A lysine on one strand of the gliding motility lipoprotein GldH, from Crocinitomicaceae, marked the site addressed here, lying beside a patch of valine, proline and methionine side chains. An 88-residue minibinder was mutated against this site, and each variant was built on and compared with the incumbent, the best design up to that point. All structures and outcomes were computed, and none was measured.

Target sequence: MKRKAKYFLLGCISMALIGCDNQLIYEENQKFDDNIWVYEDPKTFEFDIVDSLLPVKLFINLRNTTDYPYSNIYLFLHSSYPNGYNDIDTLEFFLADPKGTWLGDNSGTVVENRAMISKGVFPTTGTYKFTLEQAMRNDSLPELLDIGMRVELMVEE

Starting binder: SLEEAVYELFKEPGIHLFFKGDDKEAERVFFKFVREMKKTREENPGSGLTPEEFFEKALENFTDEDLEILLAILEERKERRRRRRRRR

Predicted starting complex, target first:
């Protein structure tokens, strides 16, 4: 009994901390060859939504090295909906503050970034396709490891 | 009516209930909308309601204040689309 009560308490705390990870609906990361993102290499993420009333958060993941030369990155996000609607958004993703301090999780020579781009419900069920392309003024962006998309269940308190 | 205005925007192609930021009232109204839509779907299984009847039932417990907040969320998305088209 006392041993189970101790594990129950630890389990409750751990489940509260892990509960955010149990909200994962979709996550995929795609690597850049030689850590270089060329403008001709858009990254496409495709997933199925089976419940149009499922509240979600949408994130972009990005990993850069500490040698990445800019404080930000511009992206075009192309969205293709099951009903045939298409849209393009321009996003600015800040990676460092004005003093050059990395905003993401810096672990040696790699910085891990996750930015929430929106929250809500997908309007219809079906297959959604999201395509990310770099929108900087350079043909190639160096020192980028991968970019990804993440969809999490949004939980009301 | 506010209910009709919400429905007319929600059915437009490319309008969707996505928002940014940490507006506490927007989140409250958003979750209320999700709950009422789920409840209406559960209480009316199959194809018993037209899309219009479904929305009328799902919104029946919204106050005018709730409907104005929901409408503002939808209108913000429509305004962003208009700005992008003008920049082509």
């Amino acid at each position: 009994m006392k041993r189970k009560a101790k594990y129950f308490l630890l389990g409750c705390i751990s489940m509260a901390l892990i509960g955010c990870d149990n909200q994962l609906i979709y996550e995929e990361n795609q690597k850049f060859d030689d850590n270089i993102w060329v403008y001709e290499d858009p990254k496409t993420f495709e997933f199925d939504i089976v419940d149009s009333l499922l509240p979600v958060k949408l994130f972009i993941n990005l990993r850069n090295t500490t040698d990445y030369p800019y404080s930000n990155i511009y992206l075009f996000l192309h969205s293709s909906y099951p009903n045939g609607y298409n849209d393009i958004d321009t996003l600015e993703f800040f990676l460092a503050d004005p003093k050059g301090t990395w905003l993401g999780d810096n672990s040696g020579t790699v910085v891990e970034n996750r930015a929430m781009i929106s929250k809500g419900v997908f309007p219809t069920t079906g297959t959604y396709k999201f395509t990310l392309e770099q929108a900087m003024r350079n043909d190639s962006l160096p020192e980028l490891l991968d970019i990804g998309m993440r969809v999490e269940l949004m939980v009301e308190e | 009516s506010l209910e009709e205005a919400v429905y007319e925007l929600f059915k437009e192609p490319g309008i969707h209930l996505f928002f940014k930021g940490d507006d506490k009232e927007a989140e409250r109204v958003f979750f209320k909308f999700v709950r009422e839509m789920k409840k209406t779907r559960e209480e009316n299984p199959g194809s018993g309601l037209t899309p219009e009847e479904f929305f009328e039932k799902a919104l029946e417990n919204f106050t005018d204040e709730d409907l104005e907040i929901l409408l503002a969320i939808l209108e913000e998305r429509k305004e962003r689309r208009r700005r992008r088209r003008r920049r082509r």

The lysine, target K119, initially formed a salt bridge with binder E27 in helix 2, while a binder loop and helix 4 made further contacts. Below, residues belong to the binder unless labelled as the target's.

All told, the F18V/F31Y/R77E variant was predicted to bind far more weakly than the starting design. F31 had rested against target P55 and M154, F18 had grazed target S118 and K119, and R77 had lacked a steady partner. The variant could not be placed reliably, so its contacts offered no explanation.

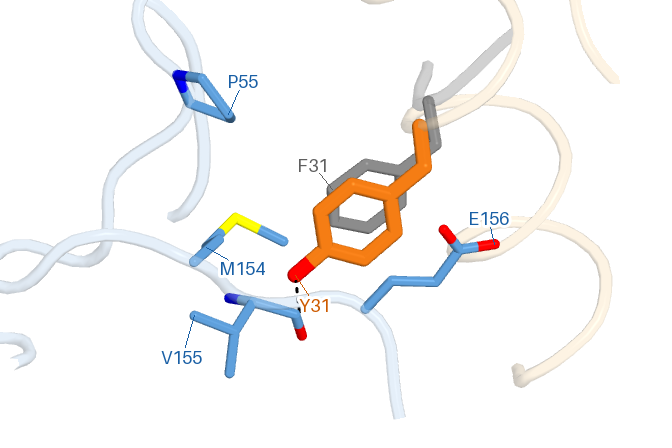
F31Y near target P55, M154, V155 and E156, with the old side chain gray, the new one orange and target residues blue. In every panel, a dashed line is a polar contact in that particular model; the text goes by what most predictions agree on, which may be fewer bonds.

Our model suggested that G14P/F18L/F30S severely hindered recognition of the target. No dependable pose emerged. Proline may have restricted the loop, and serine removed the ring that F30 had laid on target V121, but neither effect was separable from F18L.

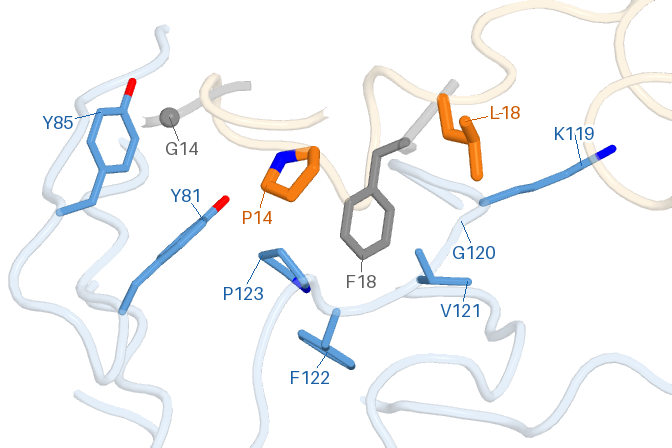
F18L and G14P with target Y81, Y85 and K119 through P123.

In the L17H/F18E/E27T variant, the binder's predicted hold on the target was much weaker. Its placement was again uncertain. Two hydrophobic loop residues had become polar, and threonine could not reproduce the salt bridge from E27 to target K119.

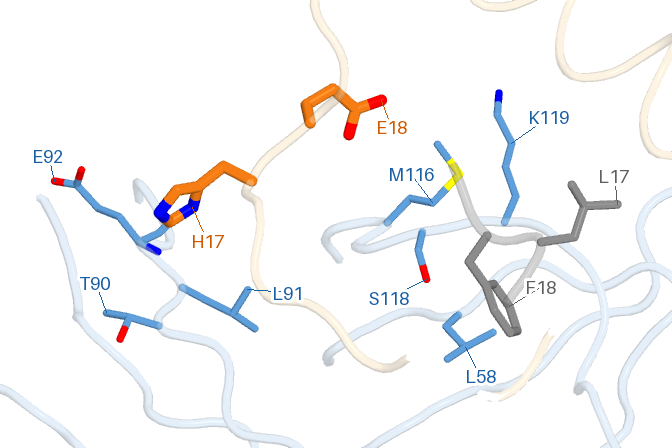
L17H and F18E, overlaid on the earlier pose, with target L58, M116, S118 and K119.

Computationally, the binder carrying P13Q/I15M bound favorably compared with the starting design and became the incumbent. Q13 only brushed target Y85, as proline had, and M15 gained a marginal contact with target P123. The benefit may have been indirect, since H16, F18 and E27 newly packed against target Y85, S118 and K119, respectively.

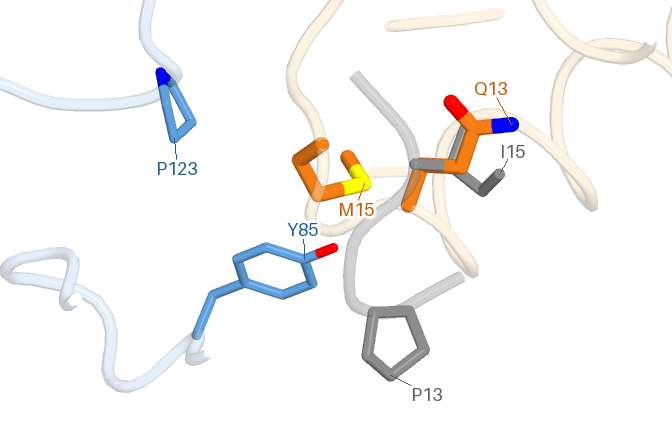
P13Q and I15M with target Y85 and P123, the old binder overlaid on the new pose.

With F18Y/K38V, expected affinity fell sharply. In the incumbent, F18 occupied a largely hydrophobic pocket formed by target V56, L58 and S118 through F122, while K38 lay against target L53. The added hydroxyl or the shorter valine could have been responsible, but no reliable pose was available to distinguish them.

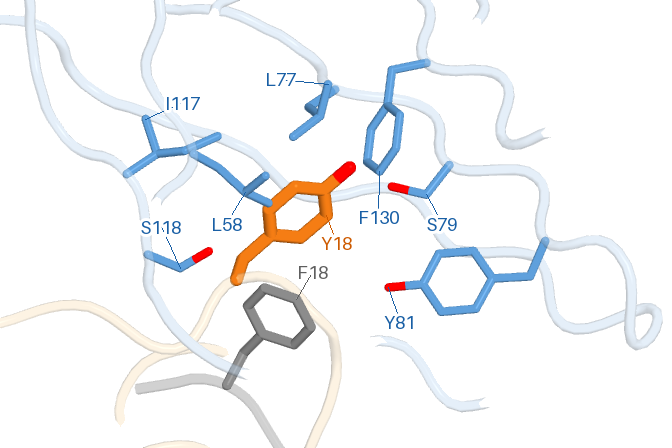
F18Y, overlaid on the earlier pose, with target L58, L77, S79, Y81 and F130.

The binder with Q13M/K38Y/R81H was expected to bind less avidly than the incumbent. Y38 kept the contact with target L53, reached target L54 and hydrogen-bonded to target D51. However, H81 lost the salt bridge to target D87, M13 had no steady partner, and the pose shifted, drawing F18 off target V56 and V121. These losses apparently outweighed the local gain.

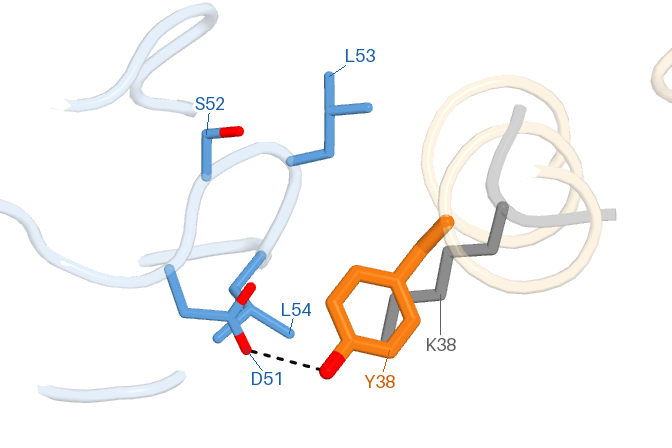
K38Y with target D51, S52, L53 and L54.

Overall, the G14E/L17M/D22T variant bound far more weakly in the prediction. M17 retained the backbone hydrogen bond to target V121 and added packing there, but T22 gave up a salt bridge to target K119, and E14 lost glycine's light contacts. The binder shifted and H16 left target Y81 and P123, suggesting a poorly seated loop.

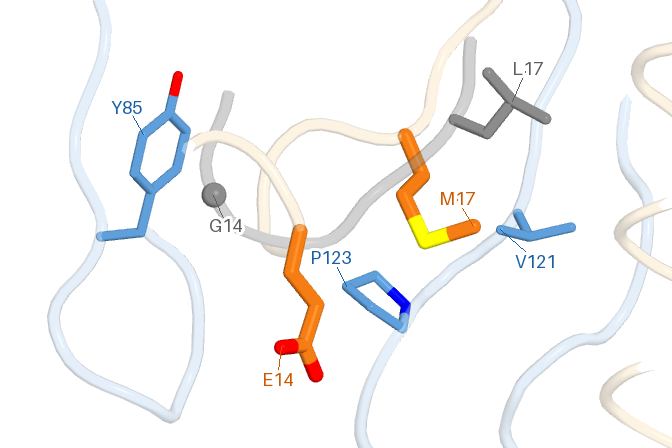
L17M and G14E with target Y85, V121 and P123.

Modelling suggested that L17F/F18M hindered recognition. The backbone bond from position 17 to target V121 survived, and M18 reached most of the pocket but missed target V56. A flexible methionine may have filled this space less well than a ring.

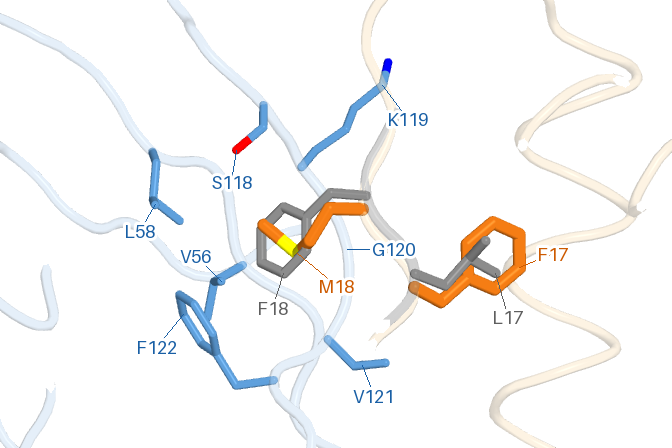
F18M and L17F with target V56, L58 and S118 through F122.

In the H16G/F18W/R84S variant, the modelled hold on the target was stronger, and all three mutations were carried forward. W18 kept most of the pocket contacts and added a hydrogen bond to target Y81, which a phenylalanine side chain cannot donate. F19 also gained a backbone hydrogen bond to target S118. G16 surrendered most of histidine's packing, while S84 traded a salt bridge with target D89 for hydrogen bonds to target T90. Tryptophan was a plausible contributor, although its effect was not isolated.

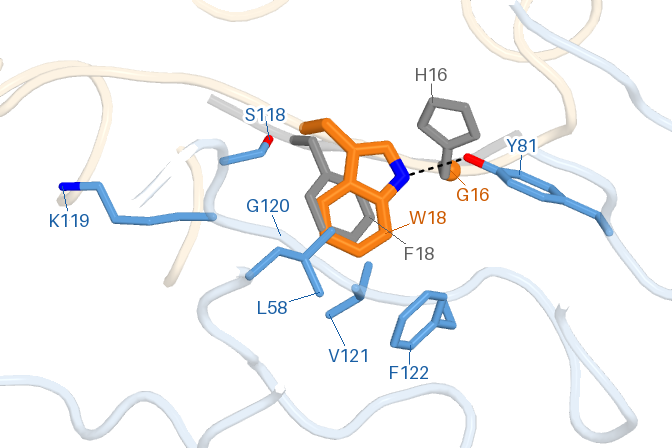
F18W and H16G with target L58, Y81 and S118 through F122.

By computation, the binder carrying L17S/W18Q bound very unfavorably compared with the new incumbent. Q18 left the pocket and merely skimmed target M116, S17 lost the backbone bond to target V121, and the pose moved. The smaller, polar pair probably could not anchor the loop.

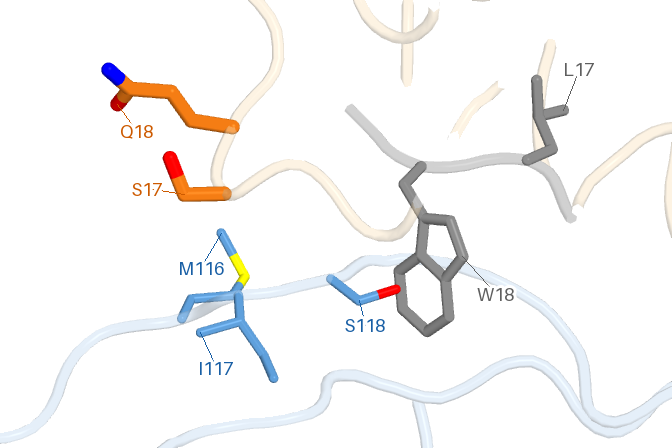
W18Q and L17S with target M116, I117 and S118, the old binder overlaid on the new pose.

With K20R/D22N/S84R, predicted affinity stayed about the same, and the incumbent was retained. Position 20, previously packed against target I117, now bonded to that residue's backbone and formed a salt bridge with target D89. N22 reduced the salt bridge with target K119 to a hydrogen bond, and R84 exchanged the bonds to target T90 for contact with target I88. Gains and losses may have cancelled.

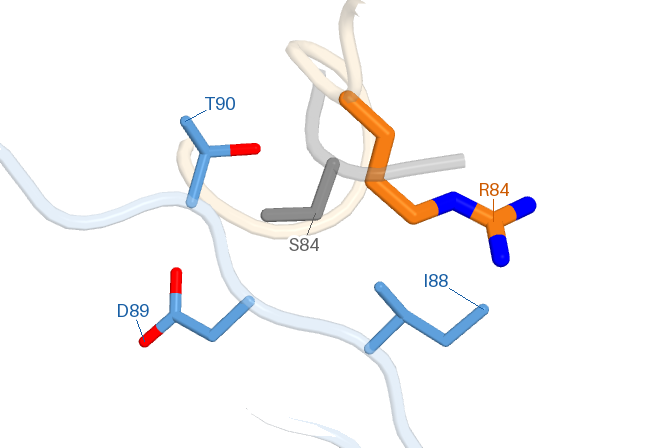
S84R with target I88, D89 and T90.

The binder with W18Q/F31Y/R81I was predicted to bind much less avidly than the incumbent. In a shifted pose, Q18 touched only target S118, and Y31 lost the packing against target P55, M154 and E156. I81 stayed beside target D87 but lacked arginine's salt bridge to it and hydrogen bond to target Y85. The loop and both contacting helices thus lost interactions together.

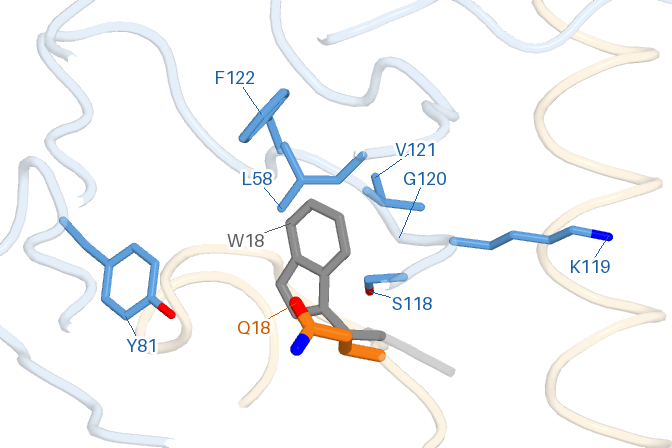
W18Q with target L58, Y81 and S118 through F122.

On balance, the G14A/R41S/R85H variant was computed to bind more weakly. A14 leaned on target Y81 and Y85 but lost glycine's backbone hydrogen bond to target N83, perhaps because that loop geometry favored glycine. S41 no longer reached target L53, and position 85 remained peripheral.

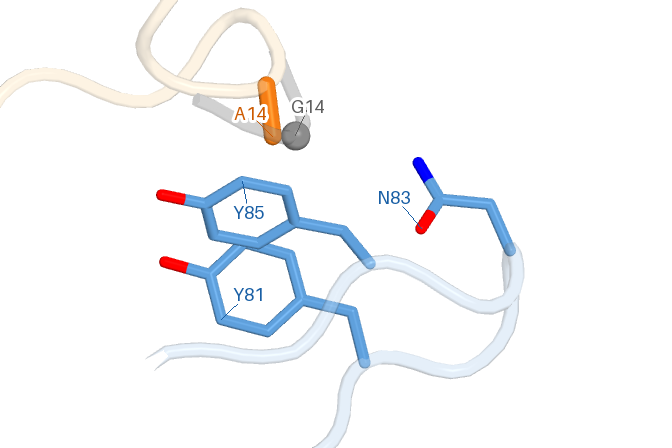
G14A with target Y81, N83 and Y85.

Our model indicated that F31N/R77Q greatly impaired recognition. N31 abandoned the surface formed by target P55, M154 and E156, and neutral Q77 lost the salt bridge to target D87. R35 also parted from target E156. New salt bridges from R81 and R85 evidently did not compensate.

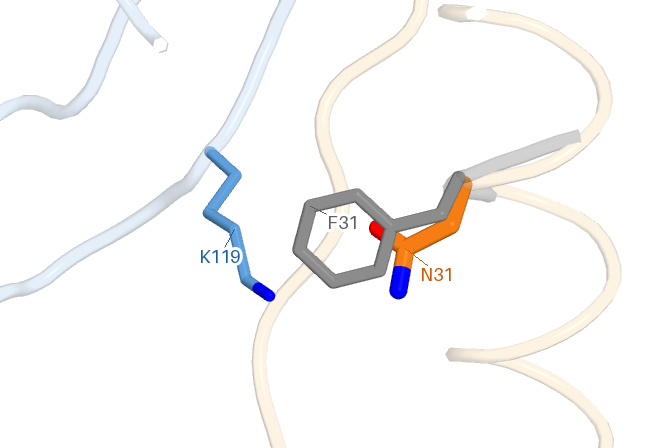
F31N with target K119, the old binder overlaid on the new pose.

In the M15R/E27Y variant, the computed hold was far weaker. M15 had made only slight contact with target P123, whereas E27 had paired with target K119 and lain against target M154. Replacing that acid with a bulky neutral ring was a possible cause, but the complex could not be modelled with confidence.

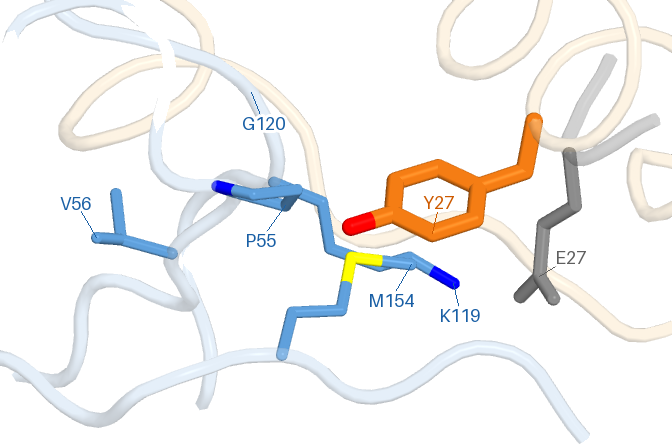
E27Y, overlaid on the earlier pose, with target P55, V56, K119, G120 and M154.

Computationally, the binder carrying W18I/S84D bound unfavorably compared with the incumbent. I18 made only glancing pocket contacts and lost the hydrogen bond to target Y81, suggesting that hydrophobicity alone was insufficient. D84 kept a bond to the backbone of target T90 but placed a negative charge beside target D89.

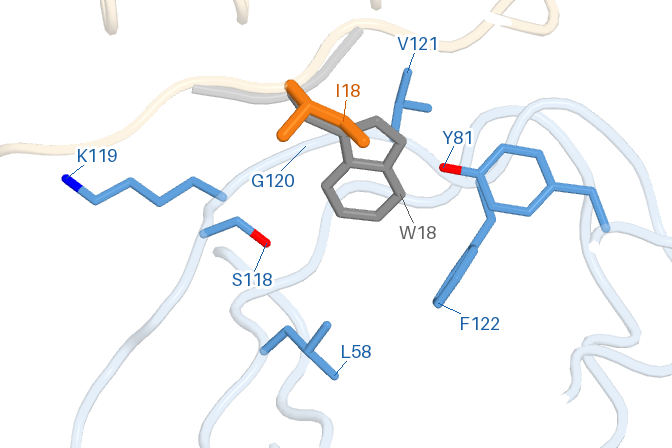
W18I with target L58, Y81 and S118 through F122.

With V34A/K38R/R87Q, expected affinity increased, and the mutations were kept. A34 still touched target P55, as valine had. Where lysine had contacted only target L53, R38 added a salt bridge to target D51, a hydrogen bond to the backbone of target S52 and packing against target L54, consistent with arginine's longer reach and multiple donors. Q87 hydrogen-bonded to target T90 from a previously unengaged position, while R41 and R88 gained salt bridges to target D51 and E133, respectively. Either helix could have supplied the benefit.

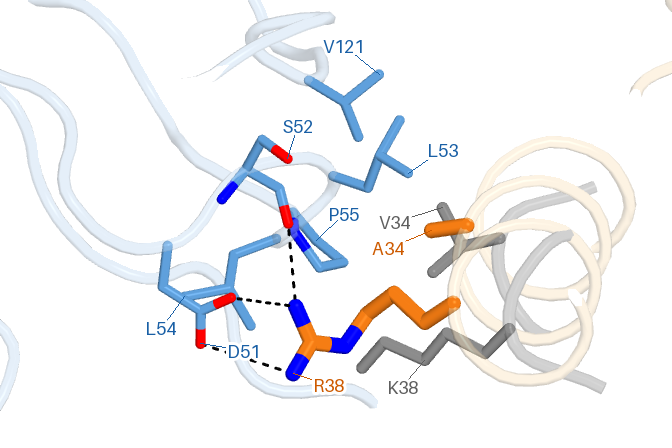
K38R and V34A with target D51 through P55 and V121.

This last variant was the best overall and was predicted to bind far better than the start, with a confidently modelled interface. It carried P13Q, I15M, H16G, F18W, V34A, K38R, R84S and R87Q.

Final binder: SLEEAVYELFKEQGMGLWFKGDDKEAERVFFKFAREMRKTREENPGSGLTPEEFFEKALENFTDEDLEILLAILEERKERRRRSRRQR

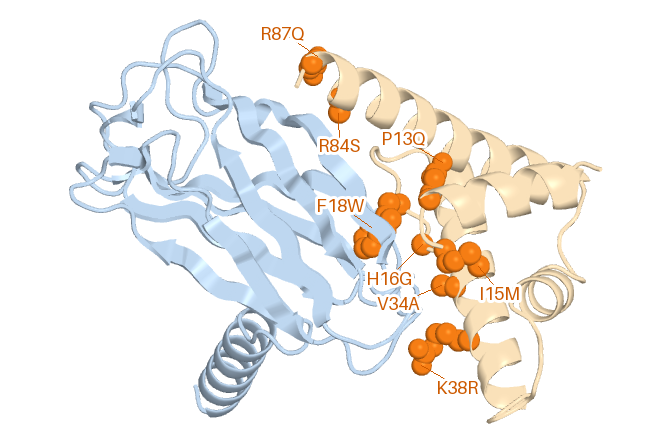
The final complex, with the target pale blue, the binder pale orange and side chains that differ from the start as orange spheres.

Because mutations always came in groups, the preferences at single positions remained inferences. The predictions favored a loop whose backbone bonded to target S118, K119 and V121, with glycine at position 14 and tryptophan at 18 to fill the pocket and reach target Y81. They favored acids at 22 and 27 around target K119, and phenylalanines at 30 and 31 over target P55, V121 and M154. Arginines at 35, 38, 41, 77, 81 and 88 complemented target E156, D51, D87 and E133, while neutral hydrogen-bonding residues at 84 and 87 suited target T90. The predictions disfavored variants with aliphatic residues, methionine, tyrosine, glutamine or glutamate at 18, added polarity at 30 or 31, a lost charge at 27, 77 or 81, or an acid beside target D89.